Scientist: How does an antibody grip a helix where greasy, sulfur-containing side chains sit beside acidic ones? That is the problem at this site on a DUF1652 domain-containing protein from Pseudomonadaceae.

The target sequence is: MNPPSCHDVAELLHRSYPLFDFTCDRQEDGRYLISLQSRYTSTPRTNVIGIHGNELRTDRQVRDLGMELICGLM

The starting antibody Fv is: VH: EVQLVQSGAEVKEPGSSVKVSCKASGGSASRLKLSWVRQAPGQGLEWMGVILLIFDIANYAQKFQGRVTITADESTTTVYMELSSLRSDDTALYYCARYERVEVANGEWQHTLRPWGQGTLVTVSS VL: AIRMTQSPSSLSASVGDRVTITCRASQSIGRKLNWYQQKPGKAPKVLIYGNDGRESGVPSRFSGSGSGTDFTLTISRLQPEDFATYYCQQGPITPSSFGGGTKVEIK

The predicted pose of the binder on its target:
């Protein structure tokens, strides 16, 4: 299977949660780094490392992960 | 601390919709994460979905996707759950409940449901 | 979606008995499991969070154990006030699901 595209992951997260700015990068070990920041608060950008590609295979999985990351800020 | 008060009982016809409210008081609206959980008579708990109140961002259980809509009014600190295309097996006690973030060992965090609202009985006549 | 299979669905036990309730997840959930108690006519009340963390005010006779797919709630010395239905909950925020419940009846 092809690994999830960081561009597609970030784009879906951005569309799904427009109040947040997301980035996605592939780490050297093949895991993913996702960062996020609220567009409407002055909170620092949060980096989440070590995300396994298995959590990013479907649009539903990506949206569910995004919701979990947002909840972690609260 | 936080208290959740729900709207009153409803009797509905099959095929109609119901909208139940849950008003939060005593806490910060900016940090509220509210879930809806229902319980049919004599049955277990069924998780329906969750909303982040200040962002009006919701996610739903697969079973209810397409029939349930959870929304928030930040100005009144009120969350709404609307269930459409009602049928007799939607008769249940509908609870709202707040997710509280708690620390587990080693700096990990978990979420638990506390407090719970008093529940709203929705009866769908047959 | 992750299915939670809770067993037994009901049990009867005497005061002082050791009671064991299990939940099995259809796939690994790590330690993302909570236990709730529900008494008749009342909303559920959290007992155990994150598999083995005991909520404030919950008696020490309640304990949780397990990881991955198999989880256990134990009541070491059943008391009359422990008559209730017990539920597990996985993945607490989204998507989440509950086990089918275990009704504990005290003779």
């Amino acid at each position: 299977m092809n690994p999830p595209s960081c561009h597609d992951v970030a784009e879906l997260l951005h569309r799904s949660y427009p109040l947040f700015d997301f980035t996605c990068d592939r780490q050297e070990d093949g895991r993913y780094l996702i960062s996020l920041q609220s567009r409407y608060t002055s909170t620092p950008r949060t980096n989440v490392i070590g995300i396994h590609g298995n959590e990013l295979r479907t649009d539903r999985q990506v949206r569910d992960l995004g919701m979990e990351l947002i909840c972690g800020l609260m | 601390e936080v208290q959740l008060v729900q709207s009153g009982a409803e009797v509905k016809e099959p095929g109609s919709s119901v909208k139940v409210s849950c008003k939060a008081s005593g806490g910060s609206a900016s940090r509220l994460k509210l879930s809806w959980v229902r319980q049919a008579p004599g049955q277990g708990l069924e998780w329906m979905g969750v909303i982040l109140l200040i962002f009006d961002i919701a996610n739903y259980a697969q079973k209810f996707q397409g029939r349930v809509t959870i929304t928030a009014d930040e100005s009144t600190t009120t969350v709404y759950m609307e269930l459409s295309s009602l049928r007799s097996d939607d008769t249940a006690l509908y609870y709202c409940a707040r997710y509280e973030r708690v620390e587990v060992a080693n700096g990990e965090w978990q979420h638990t449901l506390r407090p719970w609202g008093q529940g709203t009985l929705v009866t769908v006549s047959s | 979606a992750i299915r939670m299979t809770q067993s037994p669905s009901s049990l009867s036990a005497s005061v002082g008995d050791r009671v064991t309730i299990t939940c099995r997840a259809s796939q690994s959930i790590g330690r993302k499991l909570n236990w709730y108690q529900q008494k008749p006519g009342k909303a559920p009340k959290v007992l155990i969070y994150g598999n083995d963390g005991r909520e404030s005010g919950v008696p020490s006779r309640f304990s949780g154990s397990g990881s991955g797919t198999d989880f256990t709630l134990t009541i070491s010395r059943l008391q009359p006030e422990d008559f209730a239905t017990y539920y597990c909950q996985q993945g607490p925020i989204t998507p989440s699901s509950f086990g089918g419940g275990t009704k504990v009846e005290i003779k």

Colleague: The structures and the outcomes judged from them are all computed, not measured. Numbering runs sequentially along each chain. Initially, heavy L52, F55 and I57 cover a hydrophobic patch of target Y17, L19, F20, M67, C71 and M74, while heavy K33 and R101 meet the end of the target chain.

Scientist: What happens with heavy N106P plus light T94L/S96R?

Colleague: This candidate is predicted to be strongly advantageous. In CDR-L3, L94 keeps threonine's contact with target M67 and also reaches E68. Light R96 forms a salt bridge with that glutamate, where serine had no lasting contact. Heavy 106, in CDR-H3, has no steady partner before or after.

Elsewhere, heavy K33 gains a hydrogen bond to the target M74 backbone, and heavy F55 and Y99 pick up target M74 and C71 respectively, while light I93 and P95 let go of target C71 and D64. The charge pair plausibly helps, though no change is isolated. All three carry forward.

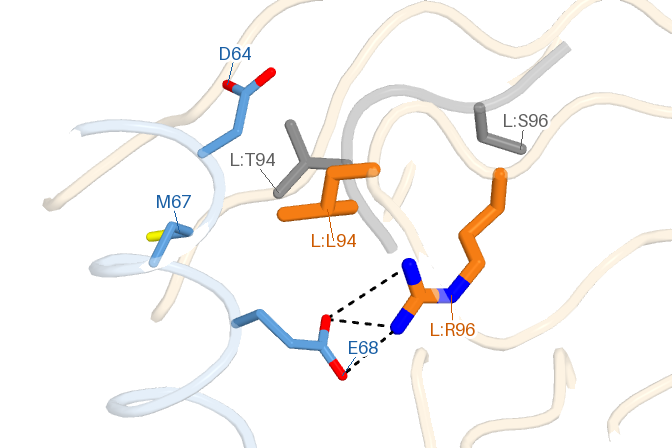
Light T94L/S96R beside target D64, M67 and E68, with old side chains gray, new ones orange and target residues blue. Only one of the repeated predictions is pictured each time, with dashes for its possible hydrogen bonds; a bond that most other predictions lack is treated as absent in the text.

Scientist: And heavy K33L/R101Y/H111I?

Colleague: The prediction is severely damaging. In the best design so far, K33 in CDR-H1 and R101 in CDR-H3 hydrogen-bond to the target backbone at C71, G72 and M74, and heavy H111 rests against C71. The candidate cannot be placed reliably. Positive side chains probably suit the exposed carbonyls at a helix end, but the blame cannot be divided.

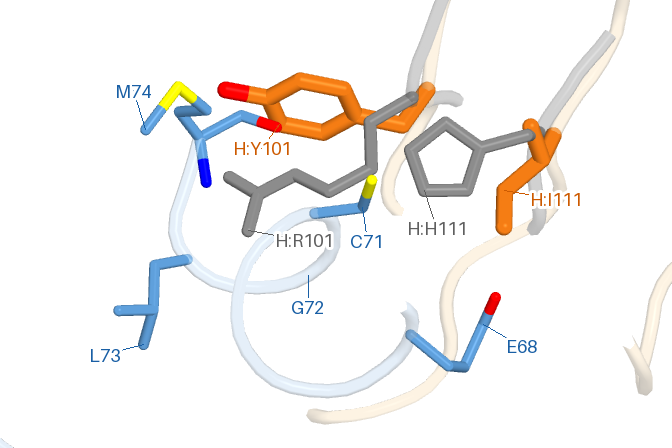
Heavy R101Y/H111I, overlaid on the earlier pose, with target E68, C71, G72, L73 and M74.

Scientist: What about heavy H111L alone?

Colleague: It is predicted to be highly damaging. Histidine lies against target C71 from CDR-H3, and with leucine the docking becomes uncertain. Its flat, polar ring may offer something a branched hydrocarbon cannot.

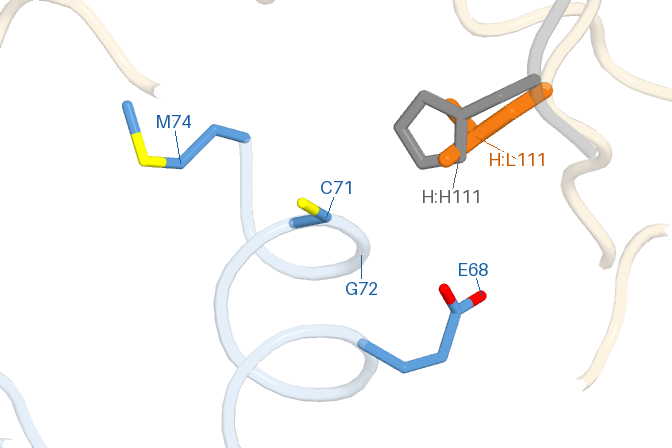
Heavy H111L with target E68, C71, G72 and M74.

Scientist: How does heavy A58Y fare?

Colleague: Very damaging, by prediction. This CDR-H2 alanine only grazes target M67, and tyrosine leaves no dependable complex. So faint a contact explains little, though the ring might crowd the loop.

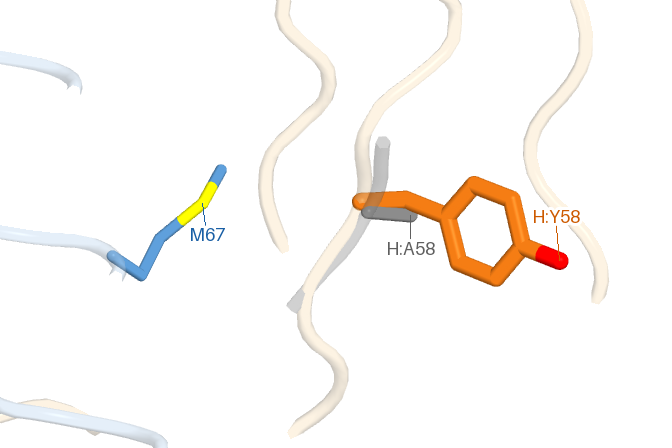
Heavy A58Y near target M67.

Scientist: Take heavy L52M/N59I with light L94Y.

Colleague: Together they are predicted to be severely damaging. All three original residues touch target M67. In CDR-H2, L52 also reaches target I70, C71 and M74, and N59 hydrogen-bonds to D64. The new arrangement is unresolved, but isoleucine cannot make that bond, and the other changes may disturb the fit around M67.

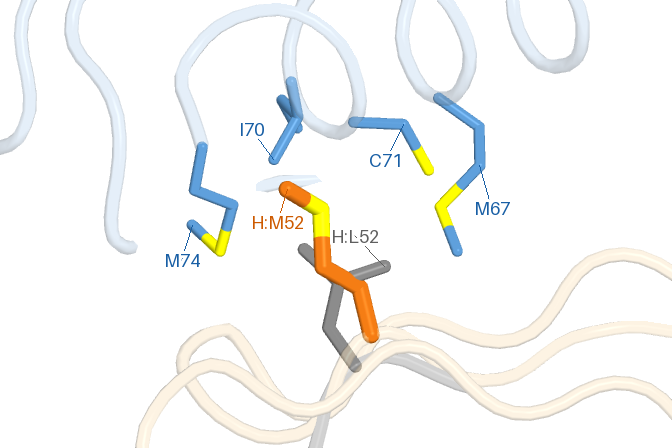
Heavy L52M, superimposed on the earlier pose, with target M67, I70, C71 and M74.

Scientist: What does heavy K33Y do?

Colleague: Its predicted effect is strongly damaging. Lysine lies along target C71 and M74 and hydrogen-bonds to their backbones, while tyrosine yields no trustworthy placement. A rigid, neutral ring presumably cannot replace that flexible, charged reach.

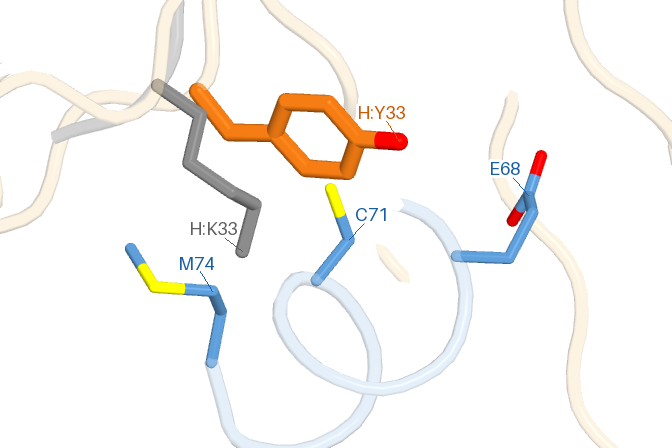
Heavy K33Y beside target E68, C71 and M74.

Scientist: And heavy A58W with light L94K/R96N?

Colleague: That combination is predicted to be very damaging, with no settled binding geometry. Asparagine cannot keep the salt bridge to target E68, lysine puts charge where leucine met target M67 and E68, and tryptophan adds bulk where alanine skimmed M67. Any of these could contribute.

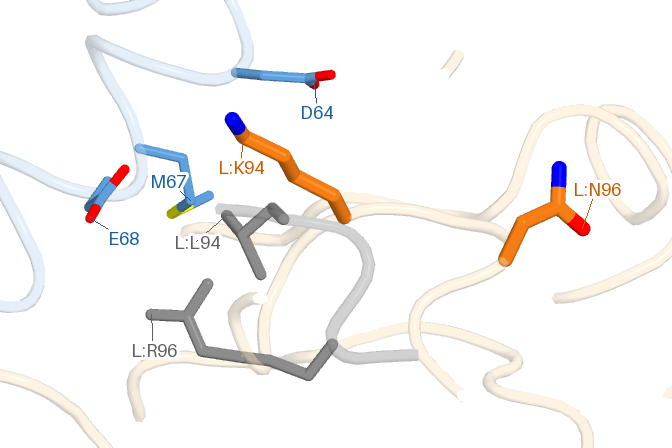
Light L94K/R96N with target D64, M67 and E68.

Scientist: What of heavy S30R?

Colleague: It is predicted to be tolerated, an essentially neutral change. Serine in CDR-H1 brushes target M74, and arginine brushes both M74 and T41. The position seems too peripheral for this to matter, and the best design so far keeps serine.

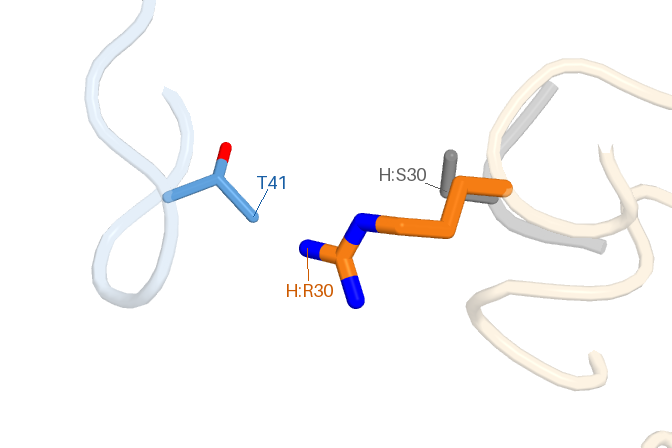
Heavy S30R near target T41.

Scientist: How about heavy L52F/F55I/Y99R?

Colleague: The modelled outcome is heavily damaging. Heavy L52 sits on the target helix, F55 in CDR-H2 covers target L19, F20 and M74, and Y99 in CDR-H3 meets C71. No convincing complex emerges afterward. Reshaping these hydrophobic contacts while adding a charge may spoil the fit.

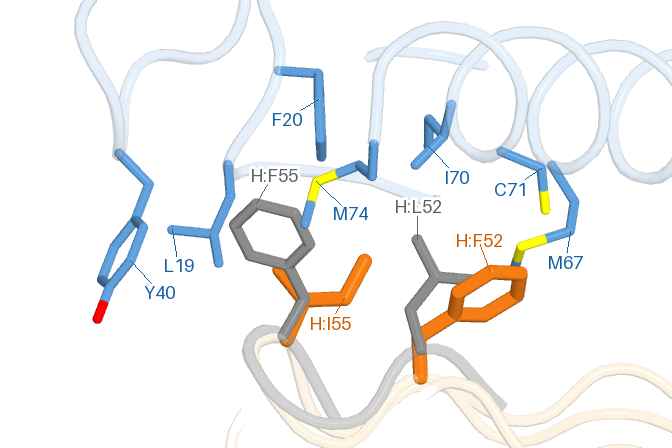
Heavy L52F/F55I among target L19, F20, Y40, M67, I70, C71 and M74.

Scientist: And heavy V50E?

Colleague: This is predicted to be severely damaging. The CDR-H2 valine makes only glancing contact with target M67, and the glutamate candidate has no reliable placement. An acid beside the hydrophobic patch may be costly to bury.

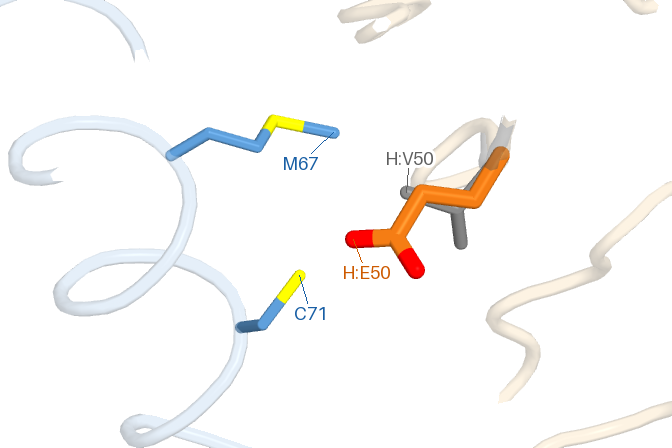
Heavy V50E, set on the earlier pose, with target M67 and C71.

Scientist: What follows from heavy I57S?

Colleague: A strongly damaging effect is predicted. Isoleucine in CDR-H2 spans target Y17 and M67, whereas serine leaves the binding mode uncertain. It is probably too small and polar to bridge them.

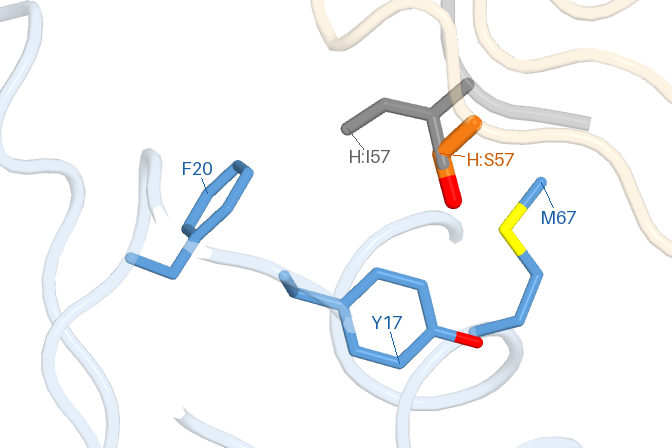
Heavy I57S, overlaid on the earlier pose, with target Y17, F20 and M67.

Scientist: Consider heavy L52P.

Colleague: It is predicted to be damaging, though less drastically. Proline retains target M67 and M74 but gives up leucine's contacts with I70 and C71. Heavy F55 picks up I70, apparently without making up for the shorter side chain.

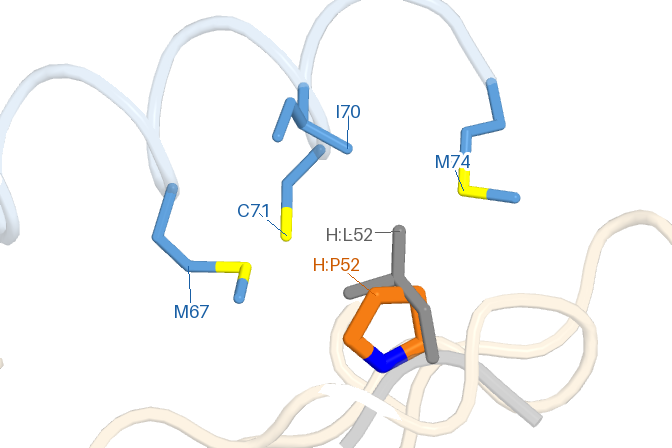
Heavy L52P against target M67, I70, C71 and M74.

Scientist: What about light P92K?

Colleague: This change is predicted to be advantageous and joins the best design so far. Proline in CDR-L3 skims target E68, and lysine skims both E55 and E68. Attraction to these acids is a reasonable inference, although no salt bridge appears.

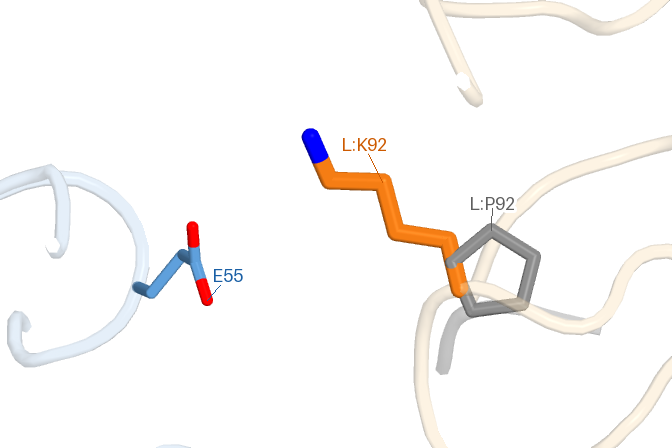
Light P92K near target E55.

Scientist: How does heavy K33I fare?

Colleague: It is predicted to be highly damaging. Isoleucine still touches target C71 and M74, but the hydrogen bonds to their backbones vanish. Heavy R101 also stops nestling against M74, and heavy Q62 trades its packing against target R60 for a hydrogen bond. With K33Y, this suggests that lysine's charged tip matters.

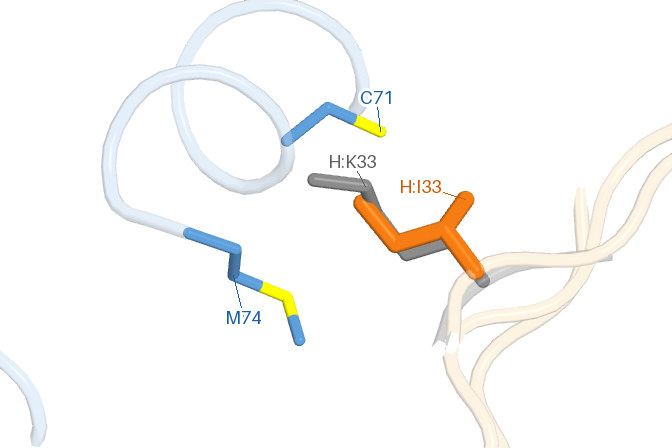
Heavy K33I beside target C71 and M74.

Scientist: And heavy L52I/W109I with light D52S?

Colleague: The set is predicted to be advantageous and is kept. Heavy I52 holds target M67, C71 and M74 and adds I70, which leucine reached in an earlier design but not in the best design so far. Heavy I109 in CDR-H3 grazes target G72, where tryptophan had no steady partner, while heavy R101 loses its packing against G72. Light 52, in CDR-L2, makes no lasting contact either way. A snugger hydrophobic fit is possible, but no single change can take the credit.

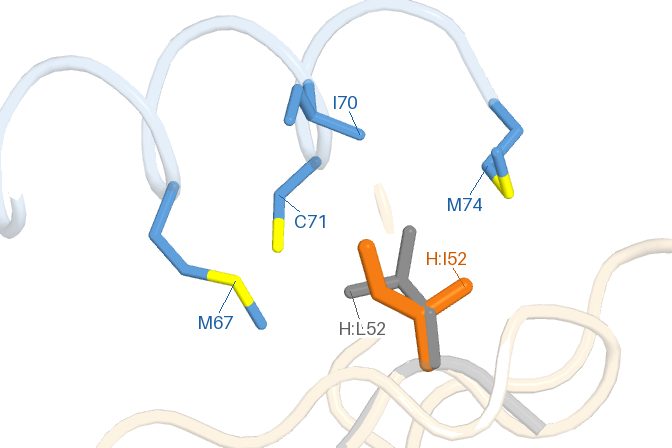
Heavy L52I against target M67, I70, C71 and M74.

Scientist: Which design is best overall?

Colleague: The one carrying heavy L52I/N106P/W109I and light D52S/P92K/T94L/S96R. Together these are predicted to be strongly advantageous over the start, with a confidently modelled interface.

Its sequence is: VH: EVQLVQSGAEVKEPGSSVKVSCKASGGSASRLKLSWVRQAPGQGLEWMGVIILIFDIANYAQKFQGRVTITADESTTTVYMELSSLRSDDTALYYCARYERVEVAPGEIQHTLRPWGQGTLVTVSS VL: AIRMTQSPSSLSASVGDRVTITCRASQSIGRKLNWYQQKPGKAPKVLIYGNSGRESGVPSRFSGSGSGTDFTLTISRLQPEDFATYYCQQGKILPRSFGGGTKVEIK

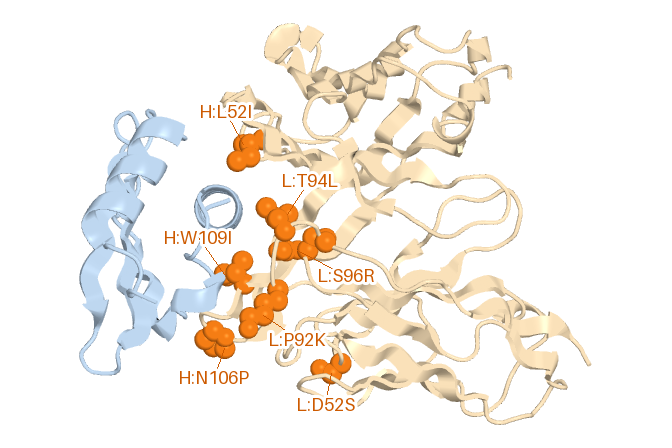
The whole final complex, with the target pale blue, the binder pale orange and side chains that differ from the start as orange spheres.

Scientist: So what does this target want from a binder?

Colleague: The predictions favor a fitted hydrophobic center with polar partners around it. Branched aliphatic side chains at heavy 52 and 57 and light 94 surround target M67, while aromatic heavy F55 covers target L19, F20 and M74, and heavy Y99 meets C71. Heavy K33, R101 and H111 hydrogen-bond to the backbone at the target's end, and heavy N59 to target D64. Positive charge at light 96, and more loosely at light 92, complements the acidic region around target E68.

They disfavor trading heavy K33 or H111 for hydrophobic residues, shrinking heavy 57 to serine, or placing proline at heavy 52, a large ring at heavy 58 or an acid at heavy 50.